Designing an antibody Fv against a PqqD family protein

The target is a PqqD family protein from Priestia: MKQFIRNQDMEAVQLDSEWVILNTEAYTVTKINELGGCCWSLLENPCTIPSLIKSLQTDYHIEDELSFEDMESFLSELIKYGLIDYAN

The starting Fv, numbered sequentially along each chain: VH: QVQLVQSGAEVKKPGSSVKVSCKASGGTLSNYVISWVRQAPGQGLEYLGYIVFINGFARYNQKFKGRVTITADKSTSTAYMELSSLRSEDTAVYYCARGGGIGTLDWGFDYWGQGTMVTVSS VL: DVVMTQSPLSLPVTLGQPASISCRSSQSNGKFNILAYLYWFQQRPGQSPRRLIYKVSNRDSGVPDRFSGSGSGTDFTLKISRVEAEDVGVYYCMQDLQNRFTFGQGTKLEIK

A model of the two together, with the target as the first chain:
Amino acid sequence: MKQFIRNQDMEAVQLDSEWVILNTEAYTVTKINELGGCCWSLLENPCTIPSLIKSLQTDYHIEDELSFEDMESFLSELIKYGLIDYAN
Amino acid sequence: QVQLVQSGAEVKKPGSSVKVSCKASGGTLSNYVISWVRQAPGQGLEYLGYIVFINGFARYNQKFKGRVTITADKSTSTAYMELSSLRSEDTAVYYCARGGGIGTLDWGFDYWGQGTMVTVSS
Amino acid sequence: DVVMTQSPLSLPVTLGQPASISCRSSQSNGKFNILAYLYWFQQRPGQSPRRLIYKVSNRDSGVPDRFSGSGSGTDFTLKISRVEAEDVGVYYCMQDLQNRFTFGQGTKLEIK
Repeated sequence: MKQFIRNQDMEAVQLDSEWVILNTEAYTVTKINELGGCCWSLLENPCTIPSLIKSLQTDYHIEDELSFEDMESFLSELIKYGLIDYAN
Repeated sequence: QVQLVQSGAEVKKPGSSVKVSCKASGGTLSNYVISWVRQAPGQGLEYLGYIVFINGFARYNQKFKGRVTITADKSTSTAYMELSSLRSEDTAVYYCARGGGIGTLDWGFDYWGQGTMVTVSS
Repeated sequence: DVVMTQSPLSLPVTLGQPASISCRSSQSNGKFNILAYLYWFQQRPGQSPRRLIYKVSNRDSGVPDRFSGSGSGTDFTLKISRVEAEDVGVYYCMQDLQNRFTFGQGTKLEIK
């Protein structure tokens, strides 16, 4: 199963309910919503999609139903923008 | 107050290249992003790409895939946009624009150059 | 890629009456989102574009308070409370999504 990890050279700050991620090398700015920001925090270490969903439910107490497909789509966008990569 | 002054109008043949300049007057670009936008006659605005002036990092609209090159000359406070393999569809006014400073996280095109008409005809 | 759709494309308005322009993003809207900011520009005949609104609802310096921006998610609106003769021109929205900028097709505002 694929593992994901965030790339280096990122500075992140939470402003209200939004996360702002600055790529300090490319000077690009990516804004993500609160739930996406929780994923970003967890990706400090290698994670699979099932482990991310479980961690959101246990560590962040998210009671919503979280779709594997929604998470996969979001992570694919983060890879496209150079914010995360495959760990393996 | 910063003004962006662009090079003059150009007439080009298909297959050639054009390089448009954008020079800051009354200030510096060193902490800013410079973007390029074009407008074909009677058409809307189309984004081409940007350059981070201080380090030369450039990023492009994928639509132009290898045809556009954006560079900067810090000694003259000038940005350049070069479009290669010109086609008649590239006939447009080409604008440069500046965002807010890098530290503001607002790159949304607050100052615009006067535009440079590029005509591509056989 | 993202498409920004403006409505209407042509907007004839009687002087002194309100005007409203909508802008819609084709980006998906789920539980995990990369967020976008929206900007509005005015282009008067024969002139370069001028920024009116940044980050959805903030007016630039020197922009009259009859202009207002609003919206969230994928749906955004520019309103002019009372149209004046100098408001003639083309209005563009632009989405900033991870420093990828996409313009709407423009709305031509004319006085009837």

All structures here are modeled, so every effect on binding is a prediction rather than a measurement.

Problem 1. Light-chain G30 only grazes target N33. What does G30A do?

Solution. The swap is computed to be unfavorable and is dropped. Alanine still grazes target N33, and light-chain K31 gains a hydrogen bond to the backbone of target E65. These contacts do not explain the loss, though the loop may need glycine's backbone freedom.

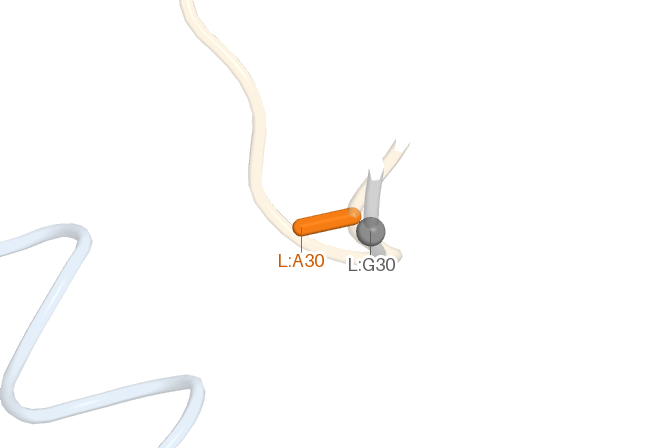
Light-chain G30A, with the old side chain gray and the new one orange; target residues, blue in other close-ups, are too distant to appear. Each close-up shows one of several predicted models, with close polar atoms joined by dashes; only those that persist from model to model count as bonds in the text.

Problem 2. Heavy-chain R59 rests on target T28. Light-chain L35 lies against target E18, K31, I32 and N33, pairing backbones with that K31. How does heavy-chain R59W/light-chain L35H fare?

Solution. It scores below the starting design, which stays. Heavy-chain W59 finds no steady partner, and light-chain H35 keeps the backbone bond but loses target E18 and I32. Heavy-chain contacts around target A26 and Y27 rearrange, and the salt bridge from light-chain K31 to target D64 disappears. Lost packing is a plausible cause, but either swap could be responsible.

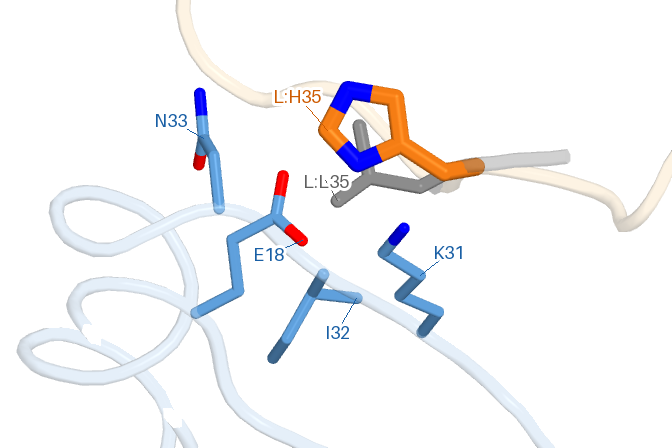
Light-chain L35H with target E18, K31, I32 and N33.

Problem 3. Heavy-chain Y50 brushes target A26 and T28. Does Y50Q matter?

Solution. It is predicted to be tolerated, without a gain worth keeping. Glutamine makes no lasting contact. Heavy-chain R59 gains a hydrogen bond to the backbone of target A26 and light-chain Q98 reaches target T28, while heavy-chain W107 leaves target Y27. These shifts may cancel out.

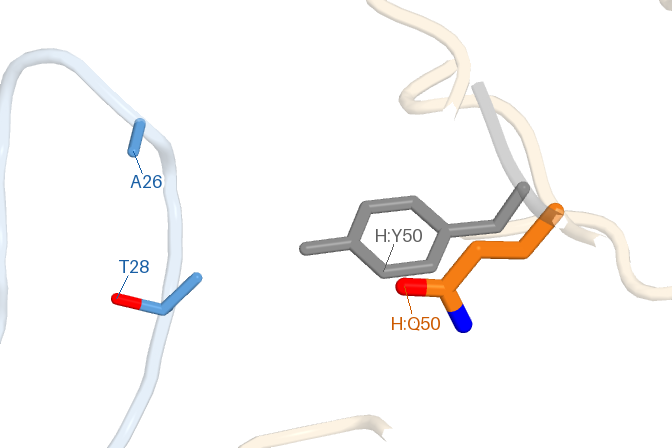
Heavy-chain Y50Q with target A26 and T28.

Problem 4. Light-chain N33 hydrogen-bonds through its backbone to target N33, while light-chain L35 covers target E18 and K31 through N33. What comes of light-chain N33R/L35V?

Solution. The variant scores level with the starting design and is set aside. Both positions keep their backbone bonds, which may explain the tolerance. The shorter valine misses target E18, light-chain I34 loses target I32, and light-chain L97 gains target Y81.

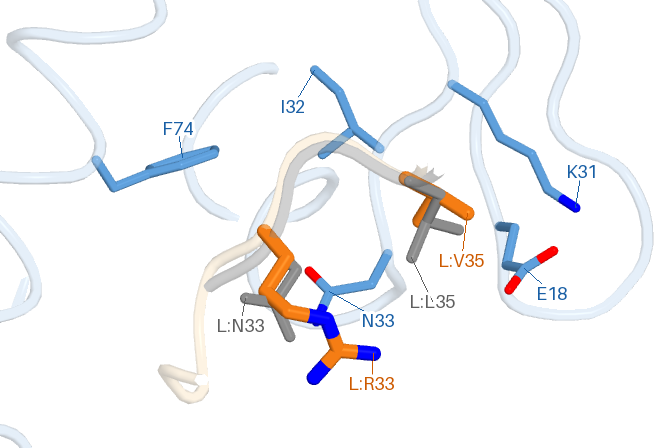
Light-chain N33R/L35V with target E18, K31, I32, N33 and F74.

Problem 5. Heavy-chain F57 sits against target A26. What happens with the smaller, polar side chain of F57N?

Solution. Predicted binding is about unchanged, and F57 stays. Asparagine gives up target A26 and only skims target E25, suggesting that the ring's packing contributes little.

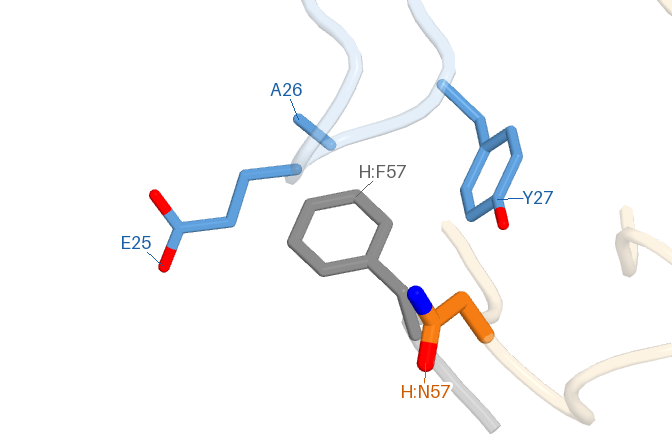
Heavy-chain F57N with target E25, A26 and Y27.

Problem 6. Light-chain I34 nestles among target I32, E77, L78 and Y81. What is the effect of I34R?

Solution. The swap is predicted to be severely damaging and is rejected. The variant cannot be placed reliably on the target, so its contacts are unknown. A long, charged side chain probably fits poorly in this largely hydrophobic site, even with target E77 nearby.

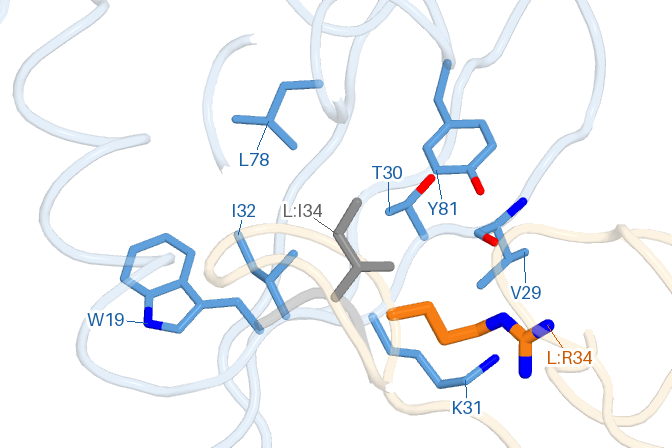
Light-chain I34R laid onto the earlier design's pose, with target residues including I32, L78 and Y81.

Problem 7. Light-chain N33 holds target N33 through backbone hydrogen bonds. What does N33R do alone?

Solution. It is predicted to improve binding, making this the best design so far. The same backbone bonds remain, so the contacts do not explain the gain. Comparison with light-chain N33R/L35V suggests that valine cancels the benefit, perhaps by covering less of the target than leucine.

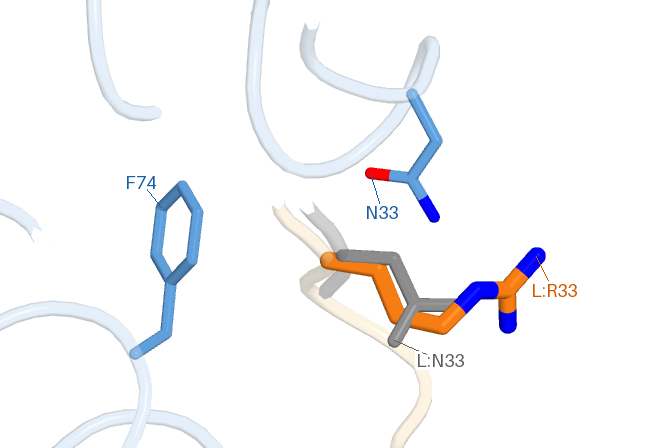
Light-chain N33R with target N33 and F74.

Problem 8. With light-chain R33 carried forward, heavy-chain F57 still rests on target A26. How does F57V compare?

Solution. This swap is computed to be neutral and is not kept. Like asparagine, valine makes only glancing contact with target E25. The position seems to accept both polar and nonpolar replacements.

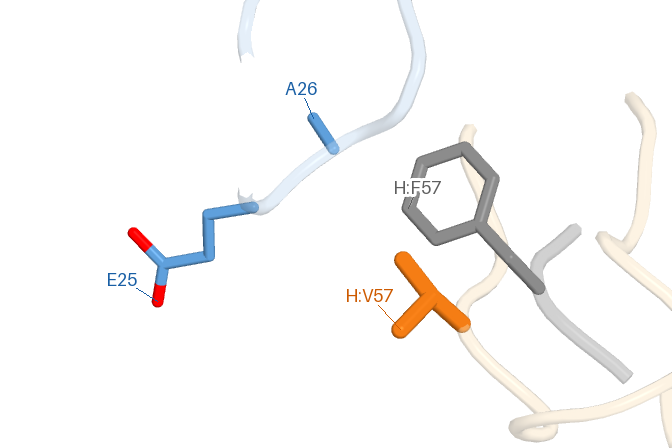
Heavy-chain F57V with target E25 and A26.

Problem 9. Heavy-chain G103 has no steady target contact, and heavy-chain W107 leans on target Y27. What follows from G103D/W107F?

Solution. The pair is computed to be favorable and joins the best design so far. Neither new side chain touches the target consistently in this model. However, heavy-chain V33 now meets target Y27, heavy-chain V52 meets target A26, and heavy-chain Y50 hydrogen-bonds to that alanine's backbone. Some packing against target V20, T30 and F74 is lost. The heavy chain may settle better around target A26 and Y27, although the same new contacts accompany a loss in Problem 2. Neither swap can be credited alone.

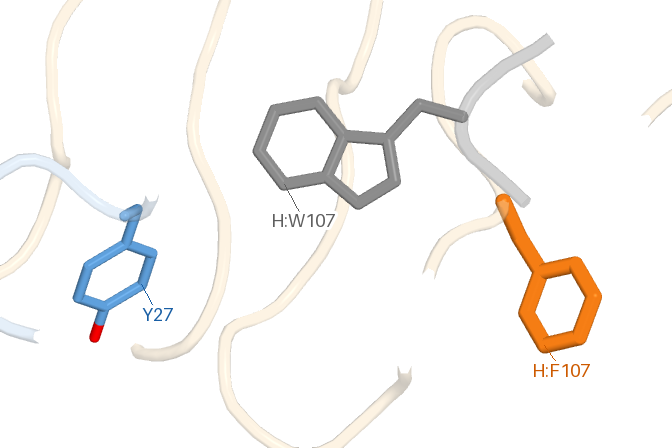
Heavy-chain W107F with target Y27.

Problem 10. Heavy-chain I102 now touches target T24 and Y27. Does I102L change anything?

Solution. Leucine is predicted to be tolerated but offers no advantage, so isoleucine stays. It touches the same residues, suggesting that either branching pattern fits this surface.

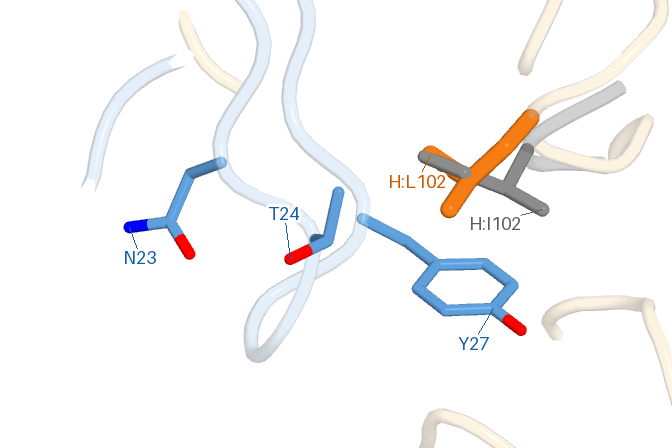
Heavy-chain I102L with target N23, T24 and Y27.

Problem 11. Heavy-chain L105 lightly contacts target V20 and V29. What if L105G removes its side chain?

Solution. The swap is predicted to diminish binding and is discarded. Glycine only grazes target V29. The light chain gains contacts with target V29, T30 and F74, but heavy-chain V33, Y50 and V52 lose those just acquired with target A26 and Y27. Leucine may support that arrangement indirectly, whereas flexible glycine may loosen the loop.

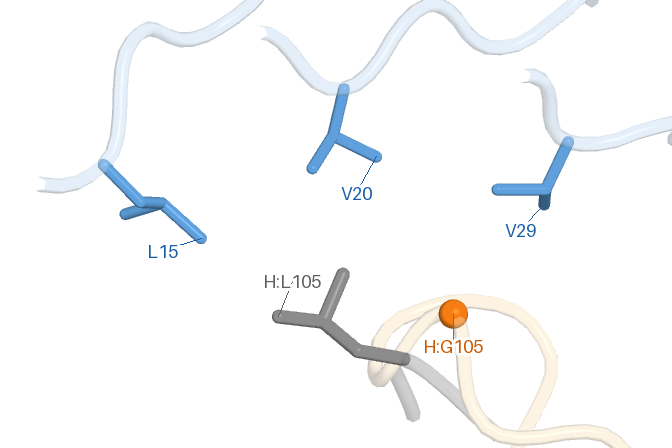
Heavy-chain L105G with target L15, V20 and V29.

Problem 12. Heavy-chain I102 contacts target T24 and Y27. Light-chain F32 sits among the target's helices, against L35, C39, L56, D70, M71 and F74. How does heavy-chain I102F/light-chain F32Y do?

Solution. It scores below the best design so far, and neither swap is kept. Heavy-chain F102 adds target L22 and V29, while light-chain Y32 trades target L56 for G36. Placing a hydroxyl in a mostly nonpolar pocket may be costly, but the bulkier heavy-chain residue could also be at fault.

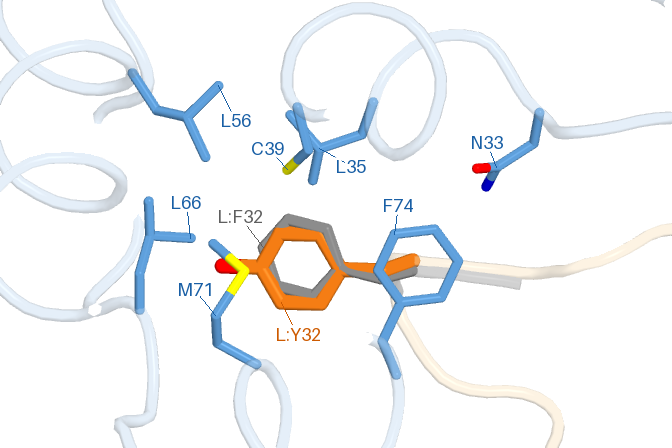
Light-chain F32Y with target residues including L35, C39, L56, M71 and F74.

Problem 13. Heavy-chain Y50 hydrogen-bonds to the backbone of target A26, and light-chain Q27 just reaches target E77. What does heavy-chain Y50I/light-chain Q27Y do?

Solution. The variant is predicted to impair binding greatly and is dropped. Light-chain Y27 lies against target E77 and hydrogen-bonds to it, but heavy-chain I50 has no stable contact. Light-chain R100 approaches the like-charged target K80, heavy-chain F57 loses target E25, and light-chain L97 loses target Y81. The missing bond to target A26 and the charge repulsion may both contribute, though the swaps cannot be separated. The earlier tolerance of heavy-chain Y50Q comes from a design in which Y50 does not yet make that bond.

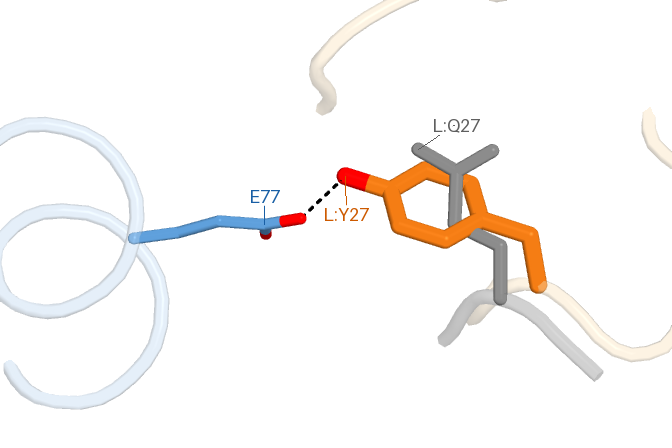
Light-chain Q27Y with target E77.

Problem 14. Light-chain L97 lies against target Y81. What is the result of L97I?

Solution. It is predicted to boost binding and is carried forward. Isoleucine keeps the contact, while light-chain Q27 gains a hydrogen bond to target E77 and light-chain Q98 gains one to the backbone of target Y81. Branching closer to the backbone may position these neighbors better.

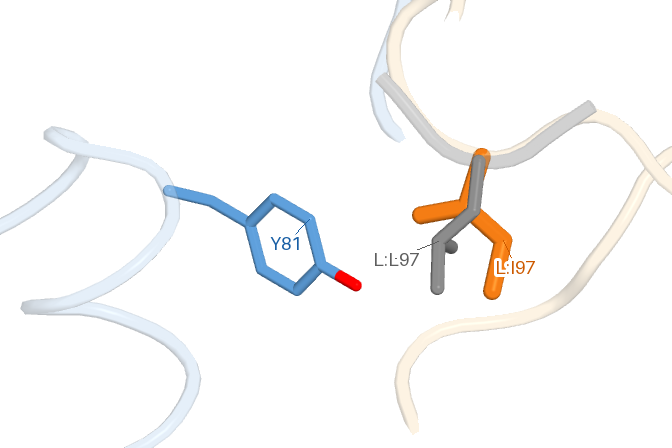
Light-chain L97I with target Y81.

Problem 15. Light-chain I34 is tucked against target E77, L78 and Y81. How does a negative charge, through I34E, fare?

Solution. The swap is computed to be strongly unfavorable, so I34 stays. Glutamate leaves that site, forming a salt bridge with target K31 but approaching the like-charged target E18. The loop shifts as well: light-chain F32 loses target L56 and takes over the backbone pairing with target N33 from light-chain R33, which now forms a salt bridge with target E77. The new salt bridges apparently cannot replace the hydrophobic fit.

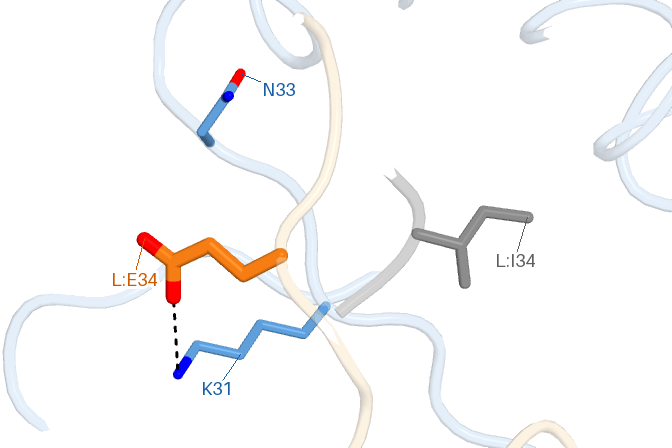
Light-chain I34E, with the old binder laid onto the new pose, beside target K31 and N33.

The best design overall combines heavy-chain G103D/W107F with light-chain N33R/L97I. It scores far above the start in predicted binding, and its interface is modeled with confidence.

Its sequence is: VH: QVQLVQSGAEVKKPGSSVKVSCKASGGTLSNYVISWVRQAPGQGLEYLGYIVFINGFARYNQKFKGRVTITADKSTSTAYMELSSLRSEDTAVYYCARGGGIDTLDFGFDYWGQGTMVTVSS VL: DVVMTQSPLSLPVTLGQPASISCRSSQSNGKFRILAYLYWFQQRPGQSPRRLIYKVSNRDSGVPDRFSGSGSGTDFTLKISRVEAEDVGVYYCMQDIQNRFTFGQGTKLEIK

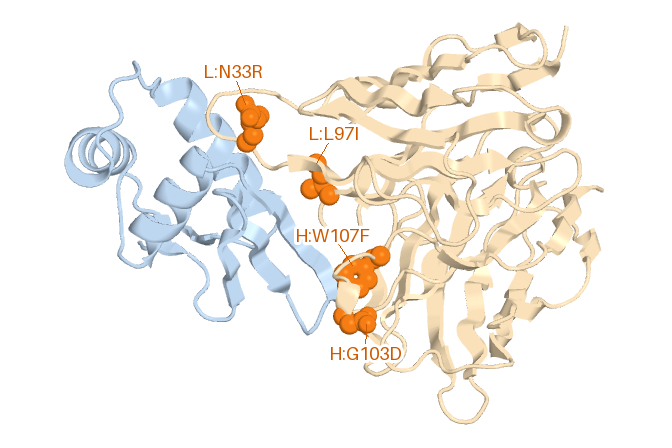
The final complex, with the target pale blue, the binder pale orange and the side chains that differ from the start as orange spheres.

Against this target, the predictions favor a light-chain loop with hydrophobic anchors: F32 in the pocket between the target's helices, I34 against target L78 and Y81, and L35 along the target strand at K31. Light-chain R33 and L35 add backbone pairing, with arginine preferred to asparagine at position 33. Beside target Y81, the models favor light-chain I97, accompanied by hydrogen bonds from light-chain Q27 and Q98.

On the heavy chain, they favor nonpolar packing around target A26 and Y27, with Y50 available for a hydrogen bond, isoleucine or leucine at 102, leucine at 105, and D103 together with F107. Heavy-chain position 57 is permissive. Above all, the predictions argue against either charge at light-chain 34. They also disfavor alanine at light-chain 30 and glycine at heavy-chain 105. Light-chain Q27Y, F32Y and L35H and heavy-chain Y50I, R59W and I102F deserve caution, though the evidence against them comes only from paired swaps.